# Minibinder variants against ribonuclease P protein

The target was the ribonuclease P protein component from Micrococcaceae.

Target sequence: MLPQRHRMRTSTEFSHAFRSGIRTGRRNIVVSTAKNPGKTTQVGFIVSKAVGNAVTRNLVKRRLRELAALTCAAHPEGYAIAVRALPASASASWDQLRRDYESALETAFAKLDLHQSKEKP

Starting binder sequence: DEEIDLVFIFLDAQGRPREVPATMTASEAGSGEARRIIGRAVERDLPDFSEADKRSILDFTLQMLDSFLSQ

All structures and binding outcomes here came from computation rather than experiment.

## The binder's first strand and third helix

The first design carried Glu3Trp/Gln63Ile/Phe68Arg. On the binder's first strand, Glu3 had formed a backbone hydrogen bond with target Lys49 and a salt bridge with target Arg57. On its third helix, Gln63 had rested against target Phe14, Ser15 and Phe18, and Phe68 against target Ile46 and Arg84. Following these mutations, the predicted complex was less stable, and the starting binder remained the current lead. Ile63 kept its partners, but Trp3 only grazed target Lys49 and Arg68 retained only target Ile46. The lost polar bonds, or like charges near target Arg84, may have been responsible.

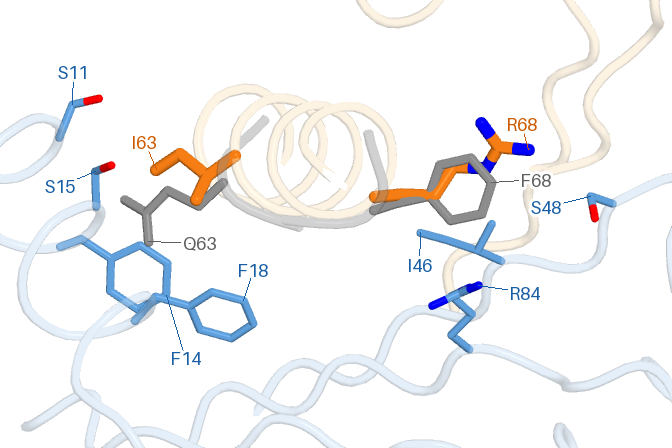
Gln63Ile/Phe68Arg near target Phe14, Phe18, Ile46 and Arg84, with old side chains gray, new ones orange and target residues blue. The close-ups each come from a single predicted structure, whose polar contacts are dashed; the text follows the consensus of the predictions, so the two can differ.

The next design tried Leu6Phe/Glu19Tyr/Asp59Leu. Binder Leu6 had contacted target Ile46, Glu19 on the binder's second strand had formed a salt bridge with target Arg65, and the binder's helical Asp59 had brushed target Thr10 and Ser11. Modelled binding held steady, and the mutations were not kept. Phe6 and Tyr19 retained their partners, minus the salt bridge, while Leu59 reached target Phe14. Gains and losses may have cancelled.

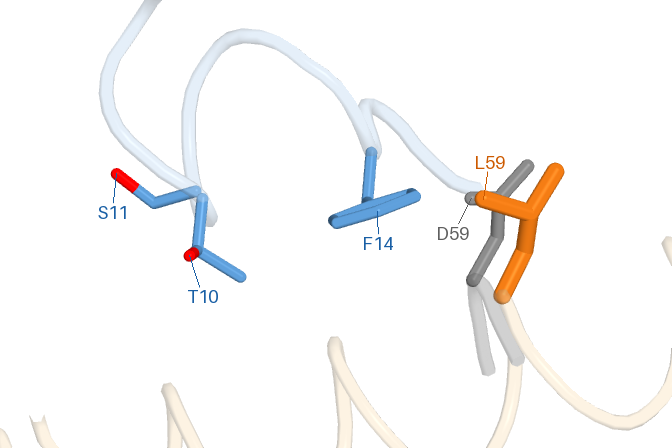
Asp59Leu beside target Thr10, Ser11 and Phe14.

Gln63Gly removed the helix side chain that had lain against target Phe14, Ser15 and Phe18. With this mutation, the design ranked far above the current lead in predicted binding and replaced it. Gly63 itself hardly touched the target, but binder Asp59 gained contact with target Thr10, and binder Phe60 with target Phe14, while some strand contacts shifted or disappeared. Glycine usually destabilizes a helix, but here the missing side chain probably let the helix settle closer to the target.

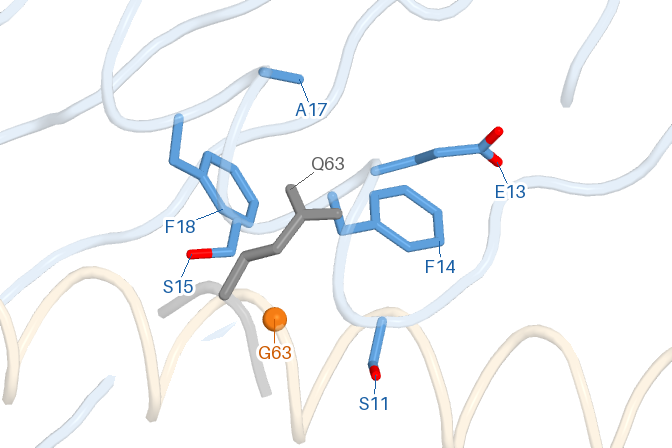
Gln63Gly facing target Ser11, Phe14, Ser15 and Phe18.

Glu3Asn neutralized the strand residue that had engaged target Lys49 and Arg57. The modelled complex was about as stable as the current lead's, so Glu3 stayed. Asn3 kept the backbone hydrogen bond to target Lys49 but lost the packing and the salt bridge, suggesting that these added little. Exposed salt bridges often contribute weakly because water competes for both charges.

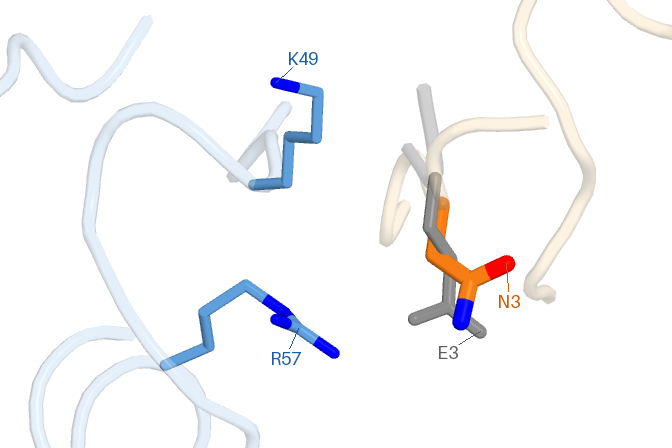
Glu3Asn with target Lys49 and Arg57.

Phe8Leu was tried on the first strand, where the ring had leaned on target Gln42. Binding rose, per the model, and this design became the current lead. Leu8 only skimmed target Val43 and Gly44, and some packing elsewhere on target Phe45 and Ile46 disappeared. The contacts did not explain the improvement.

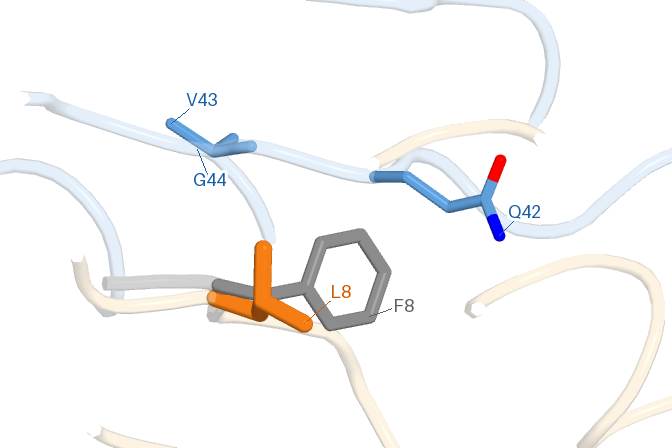
Phe8Leu next to target Gln42, Val43 and Gly44.

## The surface around target Phe18 and Gln42

Phe60Trp enlarged a binder helix residue that had nestled among target Phe14, Phe18, Gln42, Val43, Gly44 and Ala80. With it, the design ranked below the current lead as a predicted binder and was dropped. Trp60 held only target Phe18, Gln42 and Ala80, and binder Asp59 and Leu62 both lost contact with target Ser11. The larger ring may have disturbed the seating of the helix.

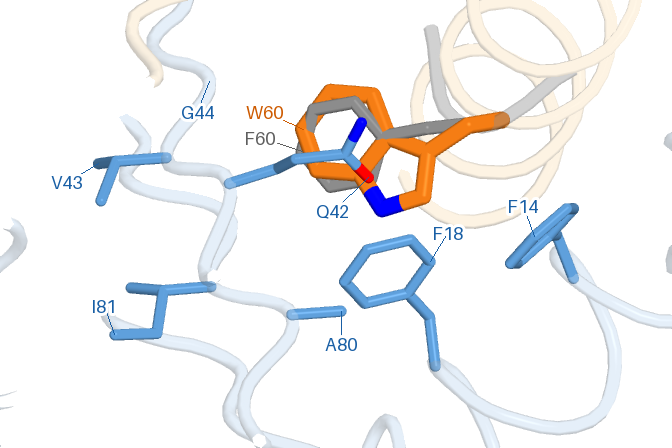
Phe60Trp among target Phe14, Phe18, Gln42 and Ala80.

Phe60Met put a flexible chain in place of the same ring, on the same largely nonpolar patch. Following this mutation, the computed complex was about equally stable, and Phe60 was retained. Met60 still reached target Phe14, Phe18, Gln42 and Ala80, although binder Ser56 lost its hydrogen bond to target Gln42. The site apparently did not require an aromatic ring.

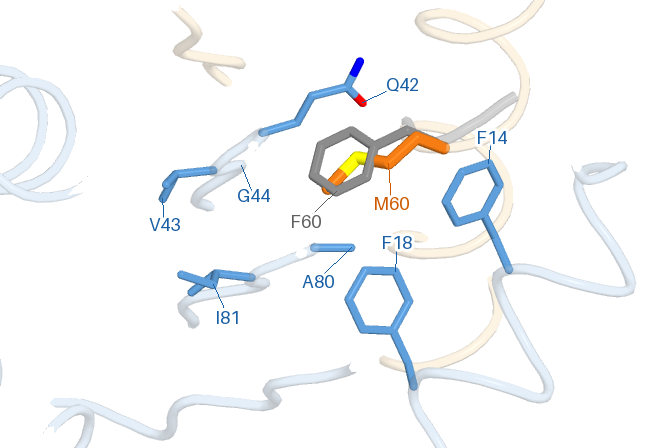
Phe60Met with target Phe14, Phe18, Gln42 and Ala80.

The next design tried Phe10Gln, at a strand position that had only light contact with target Thr40, Thr41, Gln42 and Cys72. Predicted binding rose, making this the current lead. Gln10 packed against target Thr40 and Gln42 and hydrogen-bonded to the latter, while binder Gln71 gained a hydrogen bond to target Arg84. An amide probably suited this polar stretch better than a loosely placed hydrophobic ring.

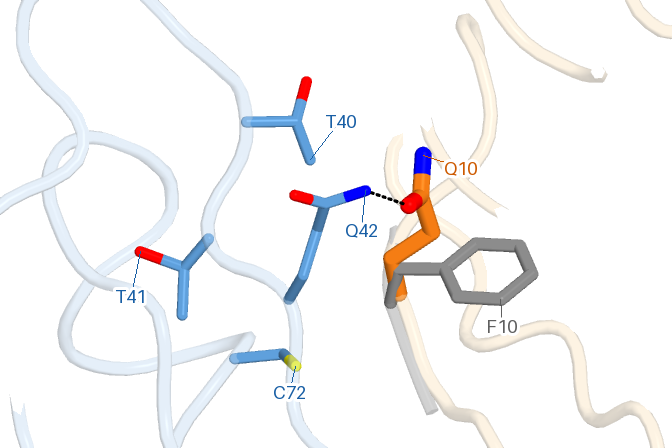
Phe10Gln near target Thr40, Thr41, Gln42 and Cys72.

Met64Val shortened a helix side chain that had covered target Gly44, Ile46 and Ala82. With it, the design ranked alongside the current lead in expected binding and was not carried forward. Val64 kept those partners and added target Phe18, so a smaller hydrophobic residue seemed able to do the same job.

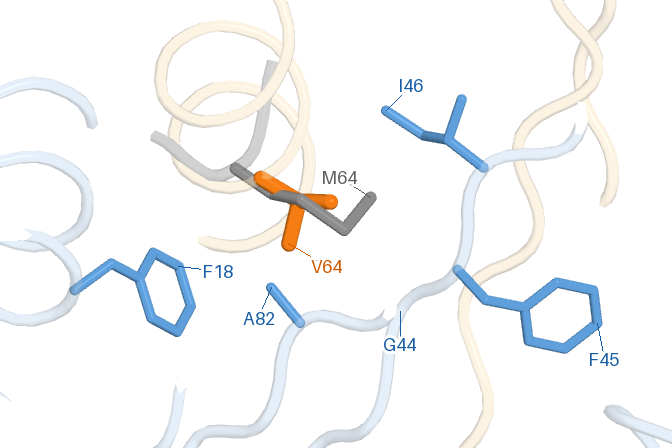
Met64Val against target Phe18, Gly44, Ile46 and Ala82.

Glu2Arg/Leu11Ile/Phe60His altered the binder's opening loop, first strand and third helix. Glu2 had hydrogen-bonded to target Ser48 and touched target Lys49, Leu11 had sat against target Cys72 and Pro76, and Phe60 had filled the patch by target Phe14 and Phe18. Following these mutations, the predicted complex was far less stable, and the current lead stood. Arg2 made no lasting contact, Ile11 lost target Pro76, and His60 lost target Gly44 and Ile81. Binder Gln10 also lost its packing. A positive charge near target Lys49, altered branching or a polar ring in a nonpolar site could each have contributed.

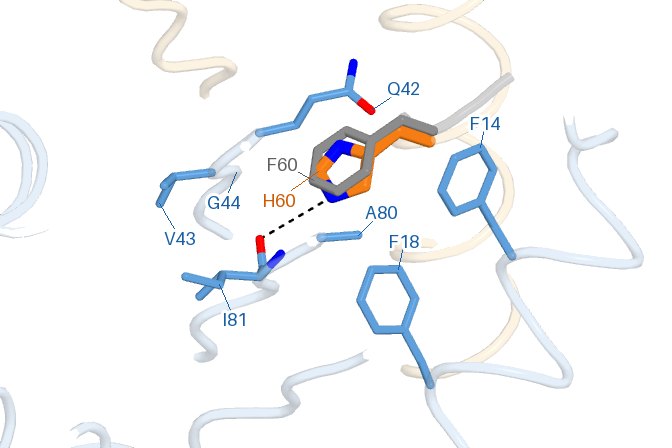
Phe60His among target Phe14, Phe18, Gly44 and Ile81.

Phe60Val was tried next, removing the ring that had stretched from target Phe14 and Phe18 to target Ala80 and Ile81. Modelled binding held steady, leaving the current lead in place. Val60 touched only target Phe14 and Gln42, and binder Gln10 and Ser56 lost their hydrogen bonds to the latter. New contacts may have compensated: binder Ile57 met target Gln42, binder Met64 met target Ile81, and binder Phe68 gained a backbone hydrogen bond to target Arg84.

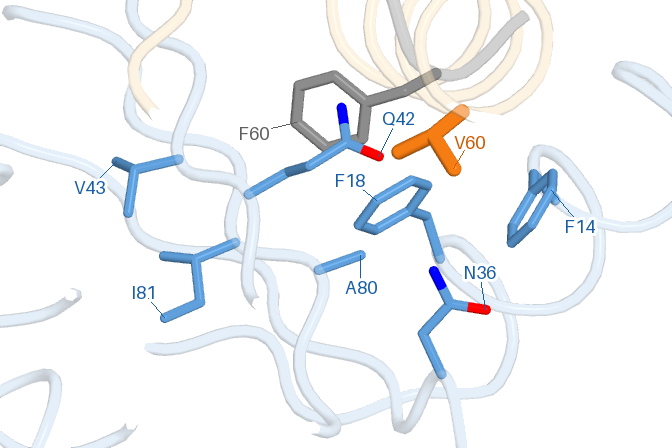
Phe60Val beside target Phe14, Phe18, Gln42 and Ile81.

Phe60Met then returned, replacing the same broadly packed ring in a binder that now carried Gln10. The design ranked level with the current lead in predicted binding and was not adopted. Met60 contacted target Phe14, Phe18, Gln42 and Val43, again suggesting that a flexible nonpolar chain could adapt to the site.

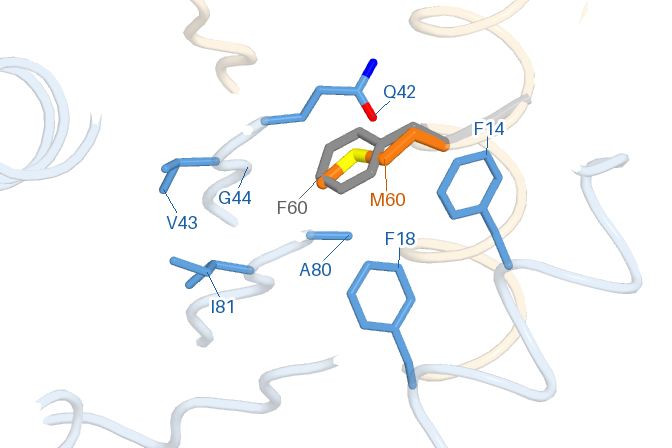
Phe60Met near target Phe14, Phe18, Gln42 and Val43.

Phe60Leu offered a branched side chain to the patch that the ring had occupied. Following this mutation, the modelled complex was less stable, so Phe60 stayed. Leu60 touched target Phe14, Phe18, Gln42 and Ala80, while binder Leu11, Ser56 and Ser67 lost contacts. Similar losses had been tolerated with methionine, and the smaller valine had been tolerated too, so neither contacts nor size explained the result.

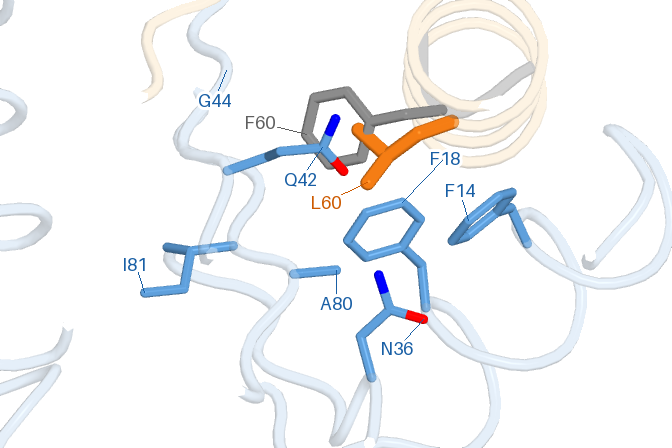
Phe60Leu facing target Phe14, Phe18, Gln42 and Ala80.

## The strand beside target Ala69 and Cys72

The following design tried Leu11Phe, enlarging the strand residue that had rested on target Cys72 and Pro76. Binding dropped sharply, per the model, and the mutation was discarded. Phe11 traded target Pro76 for Ala69. Although some strand contacts appeared, binder Val7 lost its packing on target Arg65, as did binder Gln10 on target Thr40 and Gln42. The design containing Ile11 had shown similar losses at binder positions 10 and 11, suggesting that leucine's shape helped seat this end of the strand.

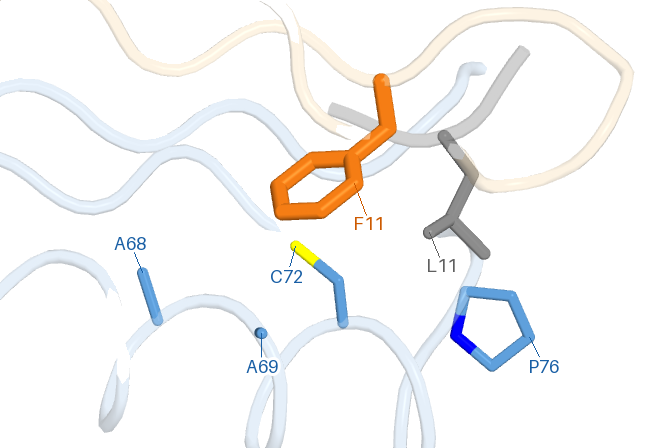
Leu11Phe with target Ala68, Ala69, Cys72 and Pro76.

Ile9Met changed a strand residue that had paired its backbone with target Val43 and touched target Arg65 and Ala68. With it, the design ranked alongside the current lead as a predicted binder and was set aside. Met9 preserved those interactions and added target Ala69, but binder Leu6 lost target Ile46, and binder Gln71 lost its hydrogen bond to target Arg84. The changes plausibly balanced out.

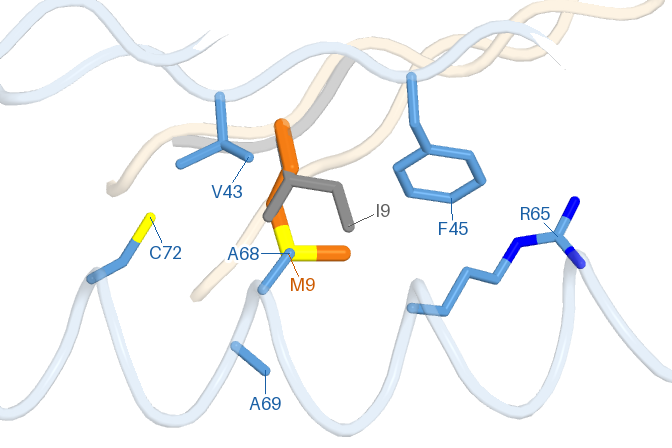
Ile9Met beside target Val43, Arg65, Ala68 and Ala69.

## The helix ends and the surface near target Ile46

Ala52Tyr added a large side chain early in the third helix, where alanine had scarcely reached target Met8. The computed complex was about equally stable, and the current lead was unchanged. Tyr52 lay against target Met8 and hydrogen-bonded to target Lys39. These peripheral contacts may have repaid only the cost of ordering the side chain and displacing water.

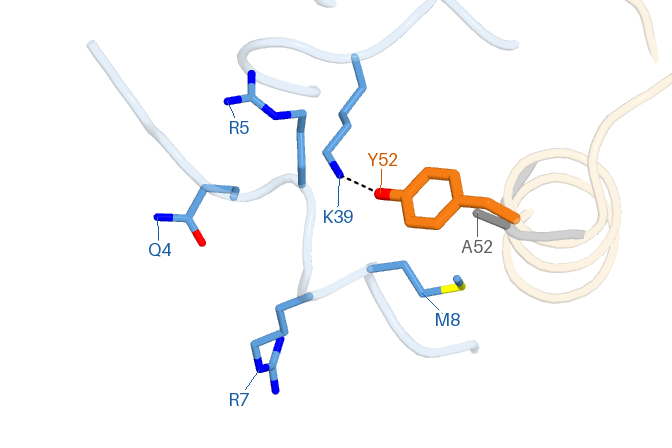
Ala52Tyr near target Met8 and Lys39.

Leu6Met was tried at the strand position that had leaned on target Ile46. Predicted binding held steady, so Leu6 remained. Met6 kept the same partner, and binder Met64 gained contact with target Phe45. As the earlier design containing Phe6 had hinted, this position seemed to accept various hydrophobic shapes.

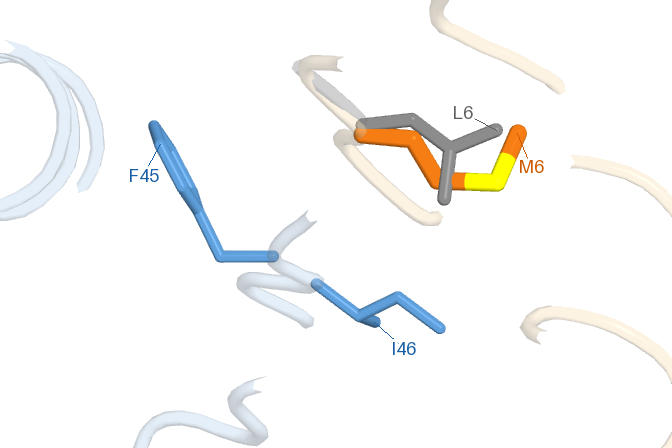
Leu6Met next to target Phe45 and Ile46.

Gly30Arg/Ile57Ala/Phe68Tyr came next. Gly30, in the binder's first helix, had made no lasting target contact. In its third helix, Ile57 had grazed target Gln42, and Phe68 had packed against target Ile46 and Arg84. With these mutations, the design ranked above the current lead in predicted binding, and all three were carried forward. Each new residue behaved much like the old one, while binder Leu8 gained target Gln42, binder Met64 gained target Phe45, and binder Gln10 lost target Thr40. A small repacking may have helped, but no single mutation could be credited.

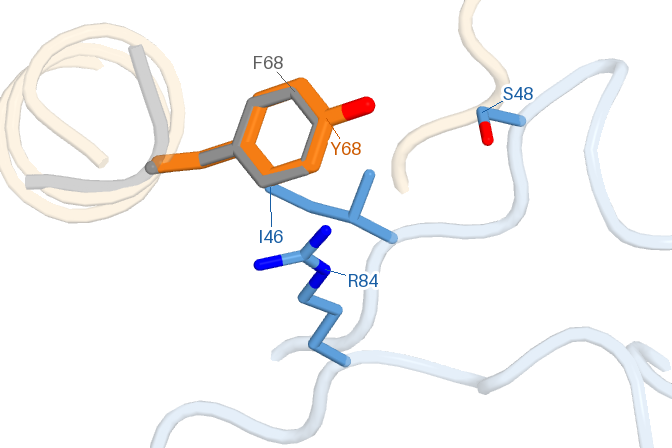
Phe68Tyr with target Ile46, Ser48 and Arg84.

Leu8Tyr/Ser67Asn/Tyr68Phe changed both strand and helix. Leu8 had contacted target Gln42, Ser67 had touched target Phe18, and Tyr68 had rested on target Ile46 and Arg84. Following these mutations, the modelled complex was about as stable as the current lead's, and none was kept. The new residues retained those partners. Tyr8 gained a hydrogen bond to target Gln42 as binder Gln10 lost its own, so one interaction may simply have replaced the other.

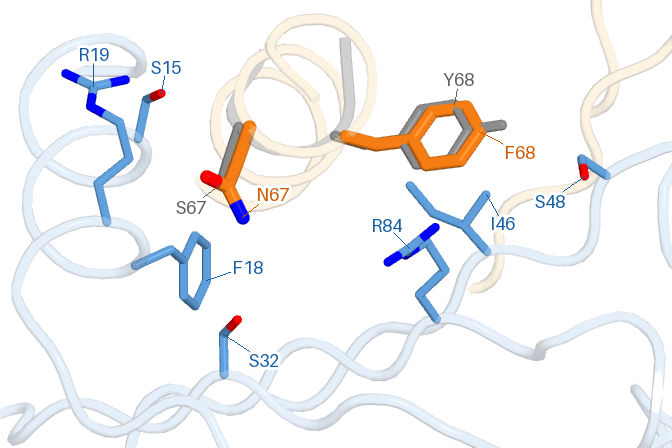
Ser67Asn/Tyr68Phe near target Phe18, Ile46 and Arg84.

## The whole interface

The best design overall carried Phe8Leu/Phe10Gln/Gly30Arg/Ile57Ala/Gln63Gly/Phe68Tyr. It was predicted to bind far better than the start, with a confidently modelled interface.

Final binder sequence: DEEIDLVLIQLDAQGRPREVPATMTASEARSGEARRIIGRAVERDLPDFSEADKRSALDFTLGMLDSYLSQ

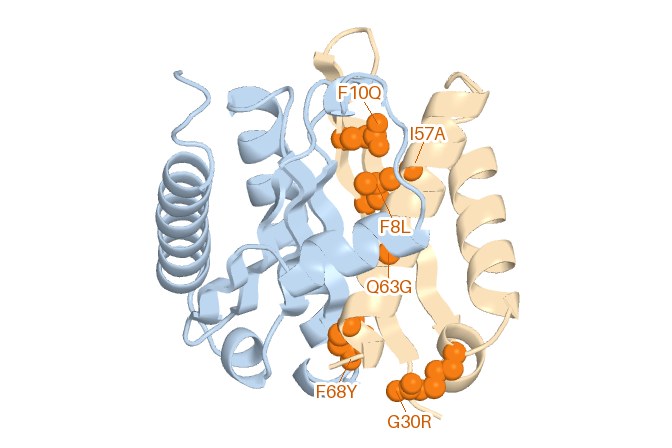
The final complex, with the target pale blue, the binder pale orange and side chains that differ from the start as orange spheres.

The predictions favored a binder strand paired with the target's strand, with a helix packed alongside. Binder positions 3, 5, 7 and 9 made backbone hydrogen bonds to target Lys49, Val47, Phe45 and Val43, respectively. Acidic binder residues faced target Arg57, Lys61 and Arg65, although the charge at binder position 3 was dispensable. Along the strand, the predictions preferred leucine to phenylalanine at 8 and 11, and a hydrogen-bonding glutamine at 10, beside target Gln42.

On the binder helix, the strongest predicted gain came from glycine at 63, opposite target Phe14, Ser15 and Phe18. Position 60 was served about equally by phenylalanine, methionine or valine, and 64 by methionine or valine. Every lead had an aromatic ring at 68, against target Ile46 and Arg84.

The predictions argued against phenylalanine at binder position 11, glutamine at 63, and tryptophan or leucine at 60. Binder Arg2, Trp3, Ile11, His60, Ile63 and Arg68 were suspect only as parts of unfavorable combinations. Overall, the predictions rewarded a good fit of strand and helix more than extra contacts at the rim.